Student: The target is the SoxS protein from Paracoccus: MAAAMMPGAVQAGQTGLNWNRQSLRLMMVSEAGCEFCRAWRAQIAPGFDRSRPGVAAPLFEVDMNGPYPDGLALAGRPRVTPSFILLDRGVETGRIEGYVGARDFYPVLERMMTRAGAAVPRMGA

The starting antibody Fv, with its heavy (HC) and light (LC) chains each numbered sequentially, is: VH: QITLKESGPTLVKPTQTLTLTCTFSGFLFATSGTGASWIRQPPGKALEWLALILPTGYDINNPSLKSRLTVTKDTSKNQVVLTMTNMDPVDTATYYCARQTFLGRFDYWGQGTLVTVSS VL: DIQMTQSPSSLSTSVGDRVTITCRASQGISKHLAWYQQKPGKAPKLLIYEASTLQSGVASRFSGSGSGTDFTFTISSLQPEDVATYFCQQDDELPFTFGQGTKLEIK

In silico complex, binder last:
Amino acid sequence: MAAAMMPGAVQAGQTGLNWNRQSLRLMMVSEAGCEFCRAWRAQIAPGFDRSRPGVAAPLFEVDMNGPYPDGLALAGRPRVTPSFILLDRGVETGRIEGYVGARDFYPVLERMMTRAGAAVPRMGA
Amino acid sequence: QITLKESGPTLVKPTQTLTLTCTFSGFLFATSGTGASWIRQPPGKALEWLALILPTGYDINNPSLKSRLTVTKDTSKNQVVLTMTNMDPVDTATYYCARQTFLGRFDYWGQGTLVTVSS
Amino acid sequence: DIQMTQSPSSLSTSVGDRVTITCRASQGISKHLAWYQQKPGKAPKLLIYEASTLQSGVASRFSGSGSGTDFTFTISSLQPEDVATYFCQQDDELPFTFGQGTKLEIK
Repeated sequence: MAAAMMPGAVQAGQTGLNWNRQSLRLMMVSEAGCEFCRAWRAQIAPGFDRSRPGVAAPLFEVDMNGPYPDGLALAGRPRVTPSFILLDRGVETGRIEGYVGARDFYPVLERMMTRAGAAVPRMGA
Repeated sequence: QITLKESGPTLVKPTQTLTLTCTFSGFLFATSGTGASWIRQPPGKALEWLALILPTGYDINNPSLKSRLTVTKDTSKNQVVLTMTNMDPVDTATYYCARQTFLGRFDYWGQGTLVTVSS
Repeated sequence: DIQMTQSPSSLSTSVGDRVTITCRASQGISKHLAWYQQKPGKAPKLLIYEASTLQSGVASRFSGSGSGTDFTFTISSLQPEDVATYFCQQDDELPFTFGQGTKLEIK
């Protein structure tokens, strides 16, 4: 079993994120036993890294109860799992609370990224 | 050396609008990975959190004051600005700006500015 | 809003004494609590965050403990420069809220 560096996961023992390569990231906040997190992982995760939003904002996953990586500035403590928090060099630009389903996930995410575009590079490079 | 400094009027008449500016030194707000909050302390009373703003412009106001508060940033001047409408004598307080890491972890504060609201 | 209640409201004790201040939250806040020191005429200074983590540059005589609703702040051996008001603050949910403070004096 390959247990290291899972796609979209923060590496164990890291205290901060490397922003040199990518300024925009999507933080997925999850927890054990989260039914909607399982649905997202089944329906979206397999194709997310290759999607336009996924290329523009690579995903990493954090447990709602932590530990969170260093260098984050959030607008509020995440309370809903899953939550998807768009980060620009660690600073929250928007969030989606809950999984809206396979049909609506990308449209909602893309709207959030577009609304944040005045502060971040354009999506779809 | 990281410092924050509040500036603005110290005396305001009832119904007027208060505008306070927080100027950051020793770091750039736009790229710091930190947020900022406005917090006030009425004489002899507990601190009250008013609003936060992130370098991206994302902001949240205390719901109890939401219609009266506006927080903006001016990244070219390394500043954030609080505007509070319809001032009342009960709003007399020392107003602080504070830098925040992660969430409400306020690691650096300004010296504060006392704003008195009276006729 | 989460109410933060401190006890005692004031305390007068001797240099070298152990000081204990408590803070109670009106609902569970996990460990998401900070302690601040505020000297007269000065802004608060962050001492402890996440209930028990000491802020960089803060003396080791300060400590904190607790989770859920009940939290304790301790000065192991009171020094003259510790005369101040001490506040707890929760950052579990917005709005962030503060305790009313504990005024610490030396007799």

Tutor: Every structure and effect on binding here is a computational prediction, not a measurement.

Student: The first trial is HC L54I, in CDR-H2. What happens?

Tutor: Predicted binding is about the same, so the start remains our reference, the best design so far. Leucine lies against target A73, A75, V91 and E92, while isoleucine covers A73, L74 and A75. HC T56 loses its hydrogen bond to the target E92 backbone, but HC G33 gains backbone hydrogen bonds with target L72 and A73. The gains and losses may cancel.

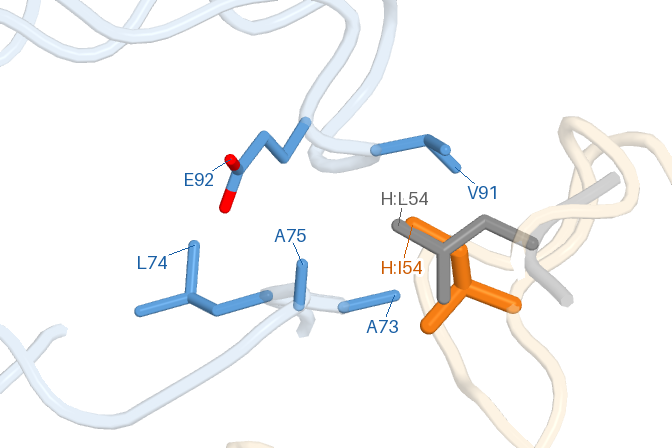
HC L54I, with the old side chain in gray, the new one in orange, and target A73, L74, A75, V91 and E92 in blue. The close-ups each come from a single predicted structure, whose polar contacts are dashed; the description keeps to bonds found in a majority of the models.

Student: What about HC T56E, in the same loop?

Tutor: Predicted binding is much weaker. Threonine touches target V91 and T93 and hydrogen-bonds to the backbone of E92, all in a strand. With glutamate there is no reliable placement, so I can only infer that a long, charged side chain fits poorly there, near acidic target D88 and E92.

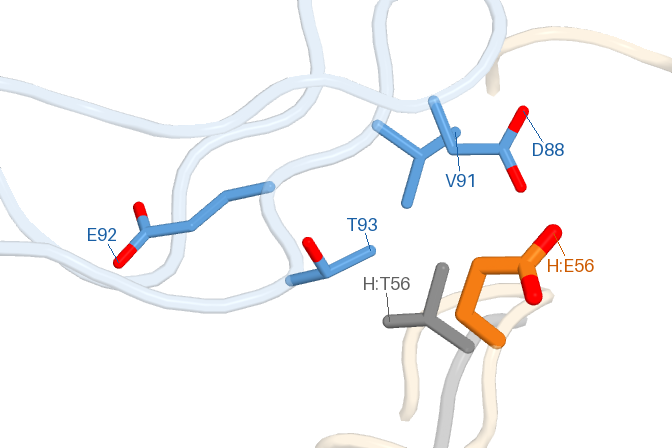
HC T56E with target D88, V91, E92 and T93.

Student: And LC K31N, in CDR-L1?

Tutor: It is expected to reduce affinity. The lysine has no consistent contact with the target, and the variant's binding geometry is uncertain, so the contacts don't explain this result.

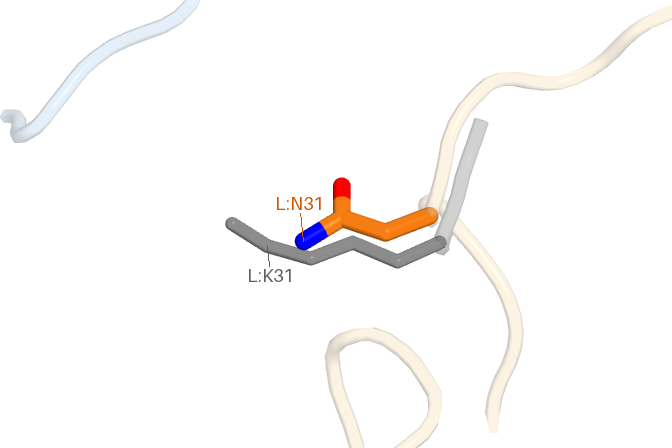
LC K31N, with no target residue close enough to be drawn.

Student: How does LC H32F fare next door?

Tutor: It is predicted to destabilize the complex. Histidine rests against target R77 and hydrogen-bonds to it. Phenylalanine keeps a ring but lacks the nitrogens for that bond. This is a plausible cost, though the modelled structure is too uncertain to confirm it.

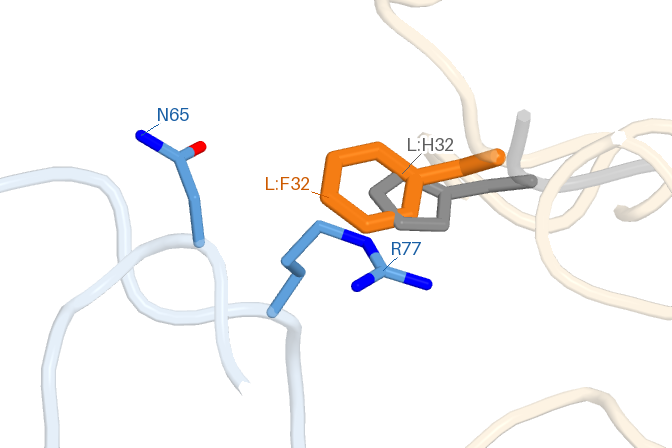
LC H32F with target N65 and R77.

Student: What does LC D92W do in CDR-L3?

Tutor: Predicted binding is weaker. Aspartate forms salt bridges with target R77 and R79, plus a backbone hydrogen bond to R79. Tryptophan cannot be placed with confidence, but it is bulky and neutral, so it probably suits these arginines less well than a small acid.

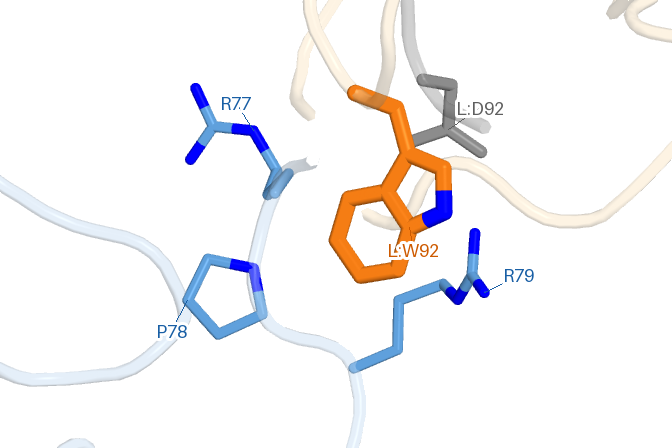
LC D92W with target R77, P78 and R79.

Student: And the neighbouring mutation, LC D91W?

Tutor: This too is expected to reduce affinity. LC D91 holds target R77 through a salt bridge and a backbone hydrogen bond, while LC E50 pairs with the same arginine. The new contacts are unclear, but tryptophan likely disrupts this acidic cradle.

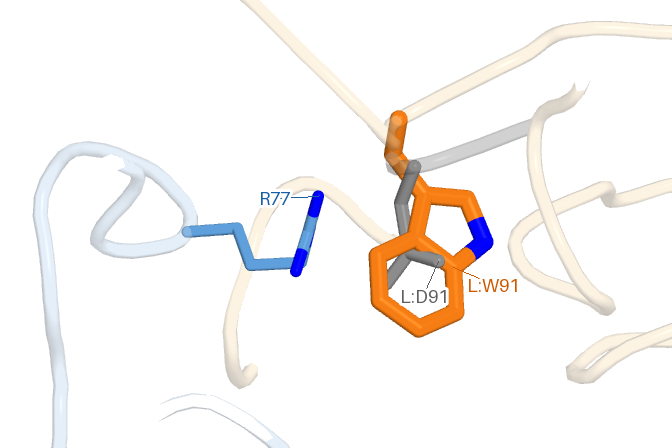
LC D91W with target R77.

Student: What about a small side chain, with LC D92S?

Tutor: Predicted binding is weaker again, and the start is still the reference. There is no dependable structure, but serine cannot replace the salt bridges to target R77 and R79. Since small and large replacements both do worse, lost interactions seem a better explanation than crowding alone.

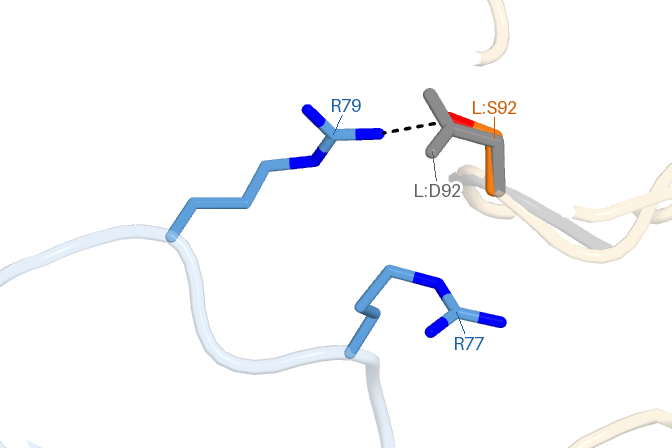
LC D92S with target R77 and R79.

Student: How does HC L103I turn out, in CDR-H3?

Tutor: Predicted binding is much stronger, and this becomes the reference. Both isomers contact target L74, G76 and R77. Elsewhere, HC T56 gains packing against target E92, and HC F102 loses its packing against target L74. Isoleucine branches closer to the backbone and might steady the loop, but these modest contact changes don't explain so large an effect.

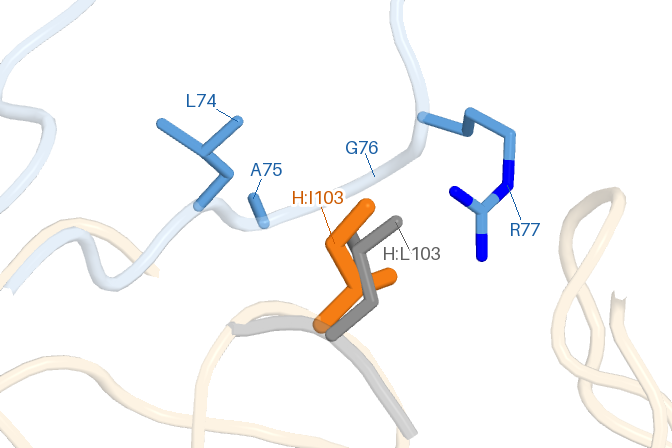
HC L103I with target L74, A75, G76 and R77.

Student: With that carried forward, what does HC G33P do in CDR-H1?

Tutor: It is predicted to stabilize the complex, so it joins the reference. Glycine only grazes target A73 and V91, whereas proline sits against target G71. Its ring supplies nonpolar surface and restricts the backbone, and either property could help it meet this target loop.

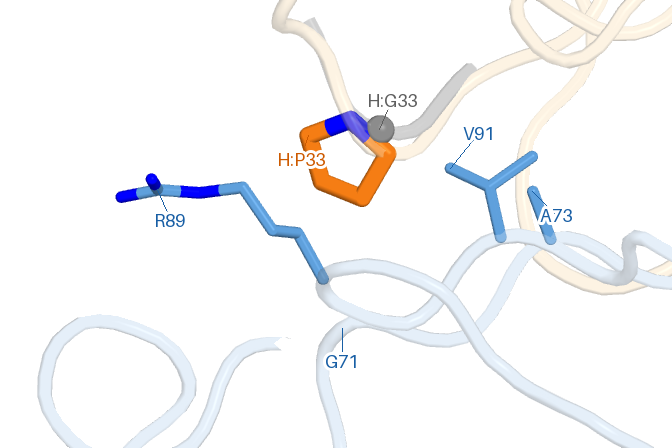
HC G33P with target G71, A73, R89 and V91.

Student: And HC I60K, in CDR-H2?

Tutor: Expected affinity is essentially unchanged, and the reference keeps isoleucine. That residue leans on target A75, which lysine only brushes. The contact apparently contributes little.

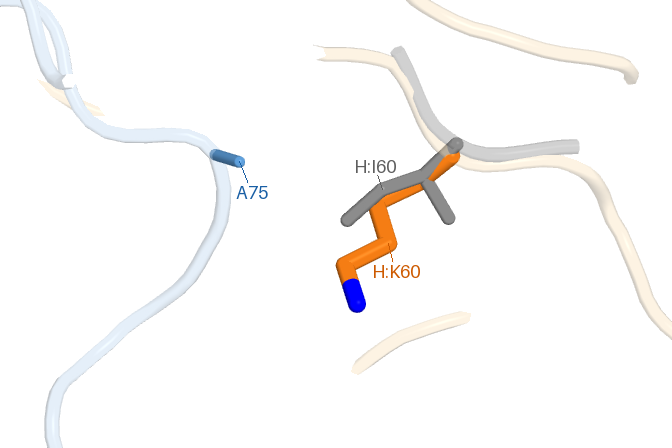
HC I60K with target A75.

Student: What happens when HC L54I is made on the current reference?

Tutor: Now it is predicted to destabilize the complex greatly. Leucine contacts target A75, V91 and E92, and isoleucine gives up V91. HC L52 also loses target A75, and HC T56 and Y58 stop packing against target E92. New contacts from HC P33 to target G90 and HC F102 to target L74 apparently cannot compensate.

The earlier, neutral trial gained backbone hydrogen bonds through HC G33. Those gains don't recur, and proline has no backbone NH to donate, which may be why the same mutation now costs so much.

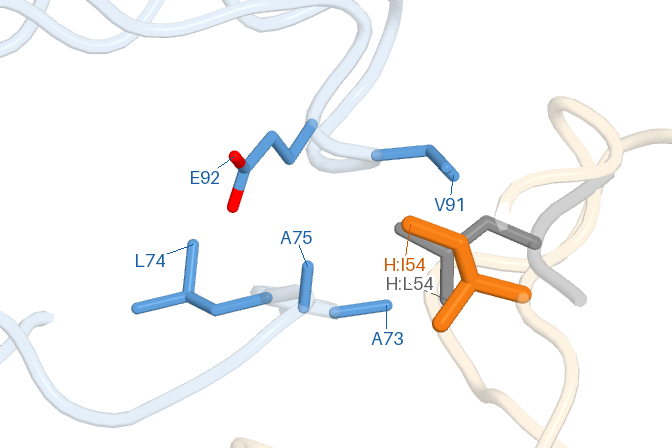
HC L54I with target A73, L74, A75, V91 and E92.

Student: How about HC T56D?

Tutor: It is expected to reduce affinity. Threonine touches target V91, E92 and T93 and hydrogen-bonds to the E92 backbone, while aspartate retains only the T93 contact. Together with the glutamate trial, this suggests the strand prefers a small, neutral hydrogen-bonding partner to an acid.

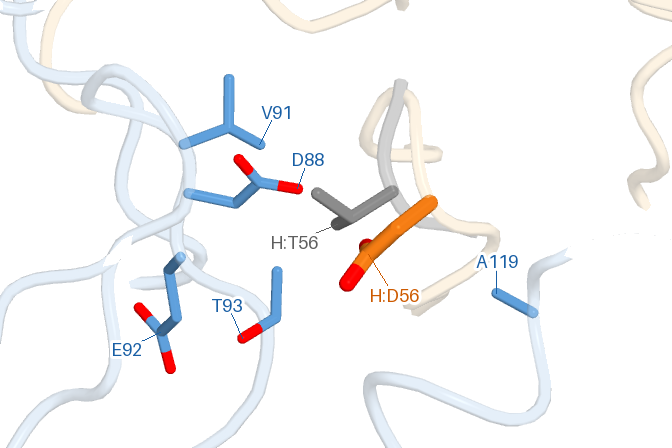
HC T56D with target D88, V91, E92 and T93.

Student: What does LC D92Q give?

Tutor: Predicted binding is about level, so aspartate stays. In this reference it makes a salt bridge and a backbone hydrogen bond with target R79. Glutamine only skims target R77 and R79, but LC E93 picks up a salt bridge to R79. That may cover the loss. Serine and tryptophan were tried on a different reference, so the comparison with them is indirect.

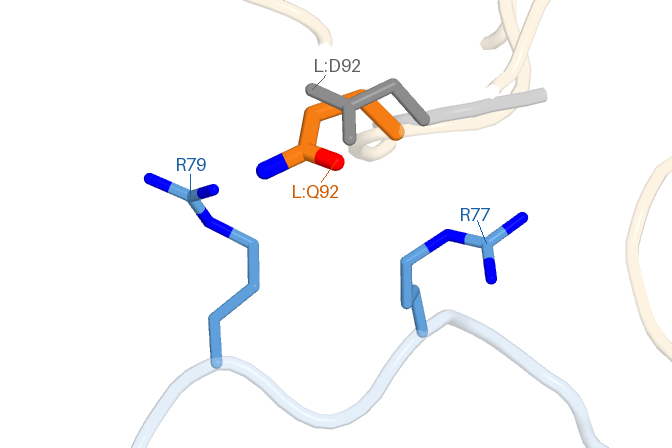
LC D92Q with target R77 and R79.

Student: And HC L54W?

Tutor: Predicted binding is far weaker. Tryptophan keeps target A75 and V91 and adds A73 and L74, but loses E92. Meanwhile, HC L52 loses target A75, and HC T56 loses both target V91 and its hydrogen bond to the E92 backbone. The large ring seems to gain its own contacts at its neighbours' expense.

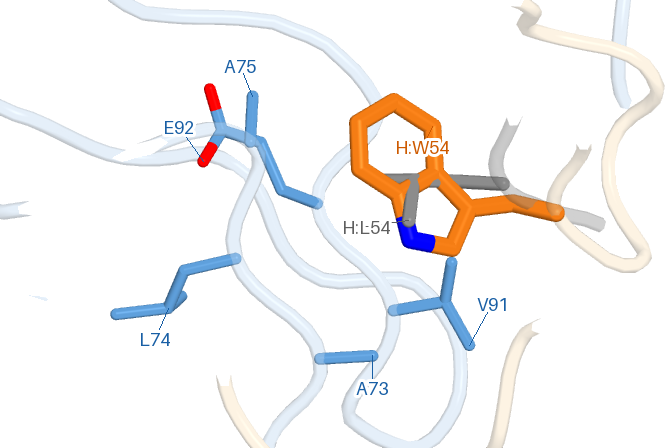
HC L54W with target A73, L74, A75, V91 and E92.

Student: What about HC Y58V, also in CDR-H2?

Tutor: It is expected to enhance affinity, and it enters the reference. Tyrosine spans target A75, E92, T93 and G94, whereas valine meets only T93. Losing contacts doesn't explain an improvement, though a compact side chain might let the loop settle more easily against the strand.

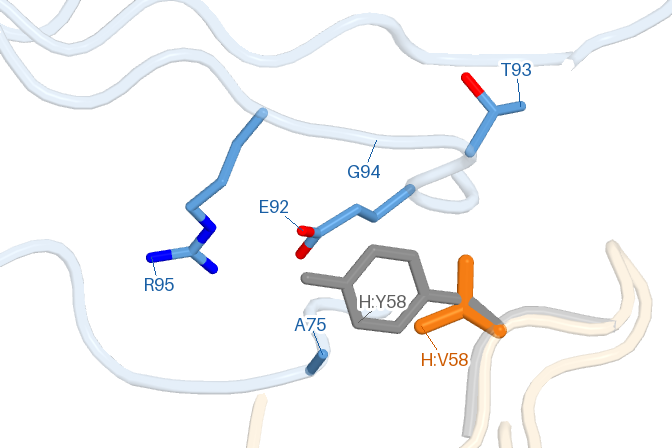
HC Y58V with target A75, E92, T93, G94 and R95.

Student: Which design is best overall?

Tutor: HC L103I + HC G33P + HC Y58V, whose predicted binding is much stronger than the start's, with a confidently modelled interface. Its sequences are: VH: QITLKESGPTLVKPTQTLTLTCTFSGFLFATSPTGASWIRQPPGKALEWLALILPTGVDINNPSLKSRLTVTKDTSKNQVVLTMTNMDPVDTATYYCARQTFIGRFDYWGQGTLVTVSS VL: DIQMTQSPSSLSTSVGDRVTITCRASQGISKHLAWYQQKPGKAPKLLIYEASTLQSGVASRFSGSGSGTDFTFTISSLQPEDVATYFCQQDDELPFTFGQGTKLEIK

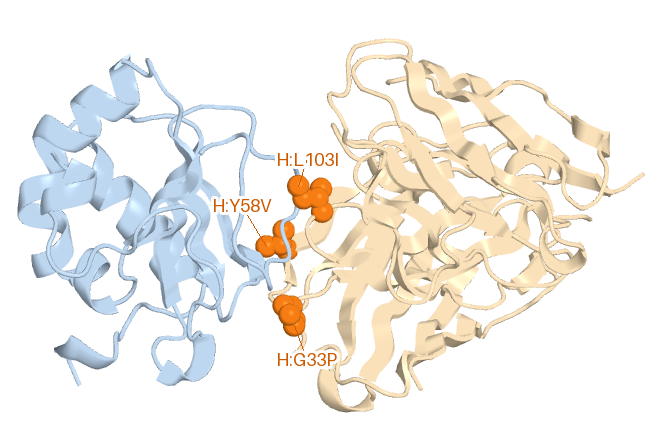
The whole final complex, with the target in pale blue, the binder in pale orange, and the side chains that differ from the start as orange spheres.

Student: So what does this target want from a binder?

Tutor: Along the target loop from Y68 to R77, the predictions favor nonpolar residues of particular shapes: proline at HC 33 against G71, and isoleucine at HC 103 against L74, G76 and R77. HC F102 contacts target Y68 and L72 and pairs its backbone with L72 and L74, though no trial varies it.

At the target strand from V91 to T93, they favor leucine at HC 54, threonine at HC 56 for its hydrogen bond, and compact valine at HC 58. HC 60 appears more tolerant.

Around target R77 and R79, they favor acidic and polar partners: LC E50, D91, D92 and H32, with glutamine tolerated at LC 92 when LC E93 takes over the salt bridge.

The predictions argue against acids at HC 56, tryptophan at HC 54, LC 91 or LC 92, serine at LC 92, phenylalanine at LC 32 and asparagine at LC 31. They also disfavor isoleucine at HC 54 once HC P33 and I103 are present, so a mutation that looks harmless needs checking again when its surroundings change.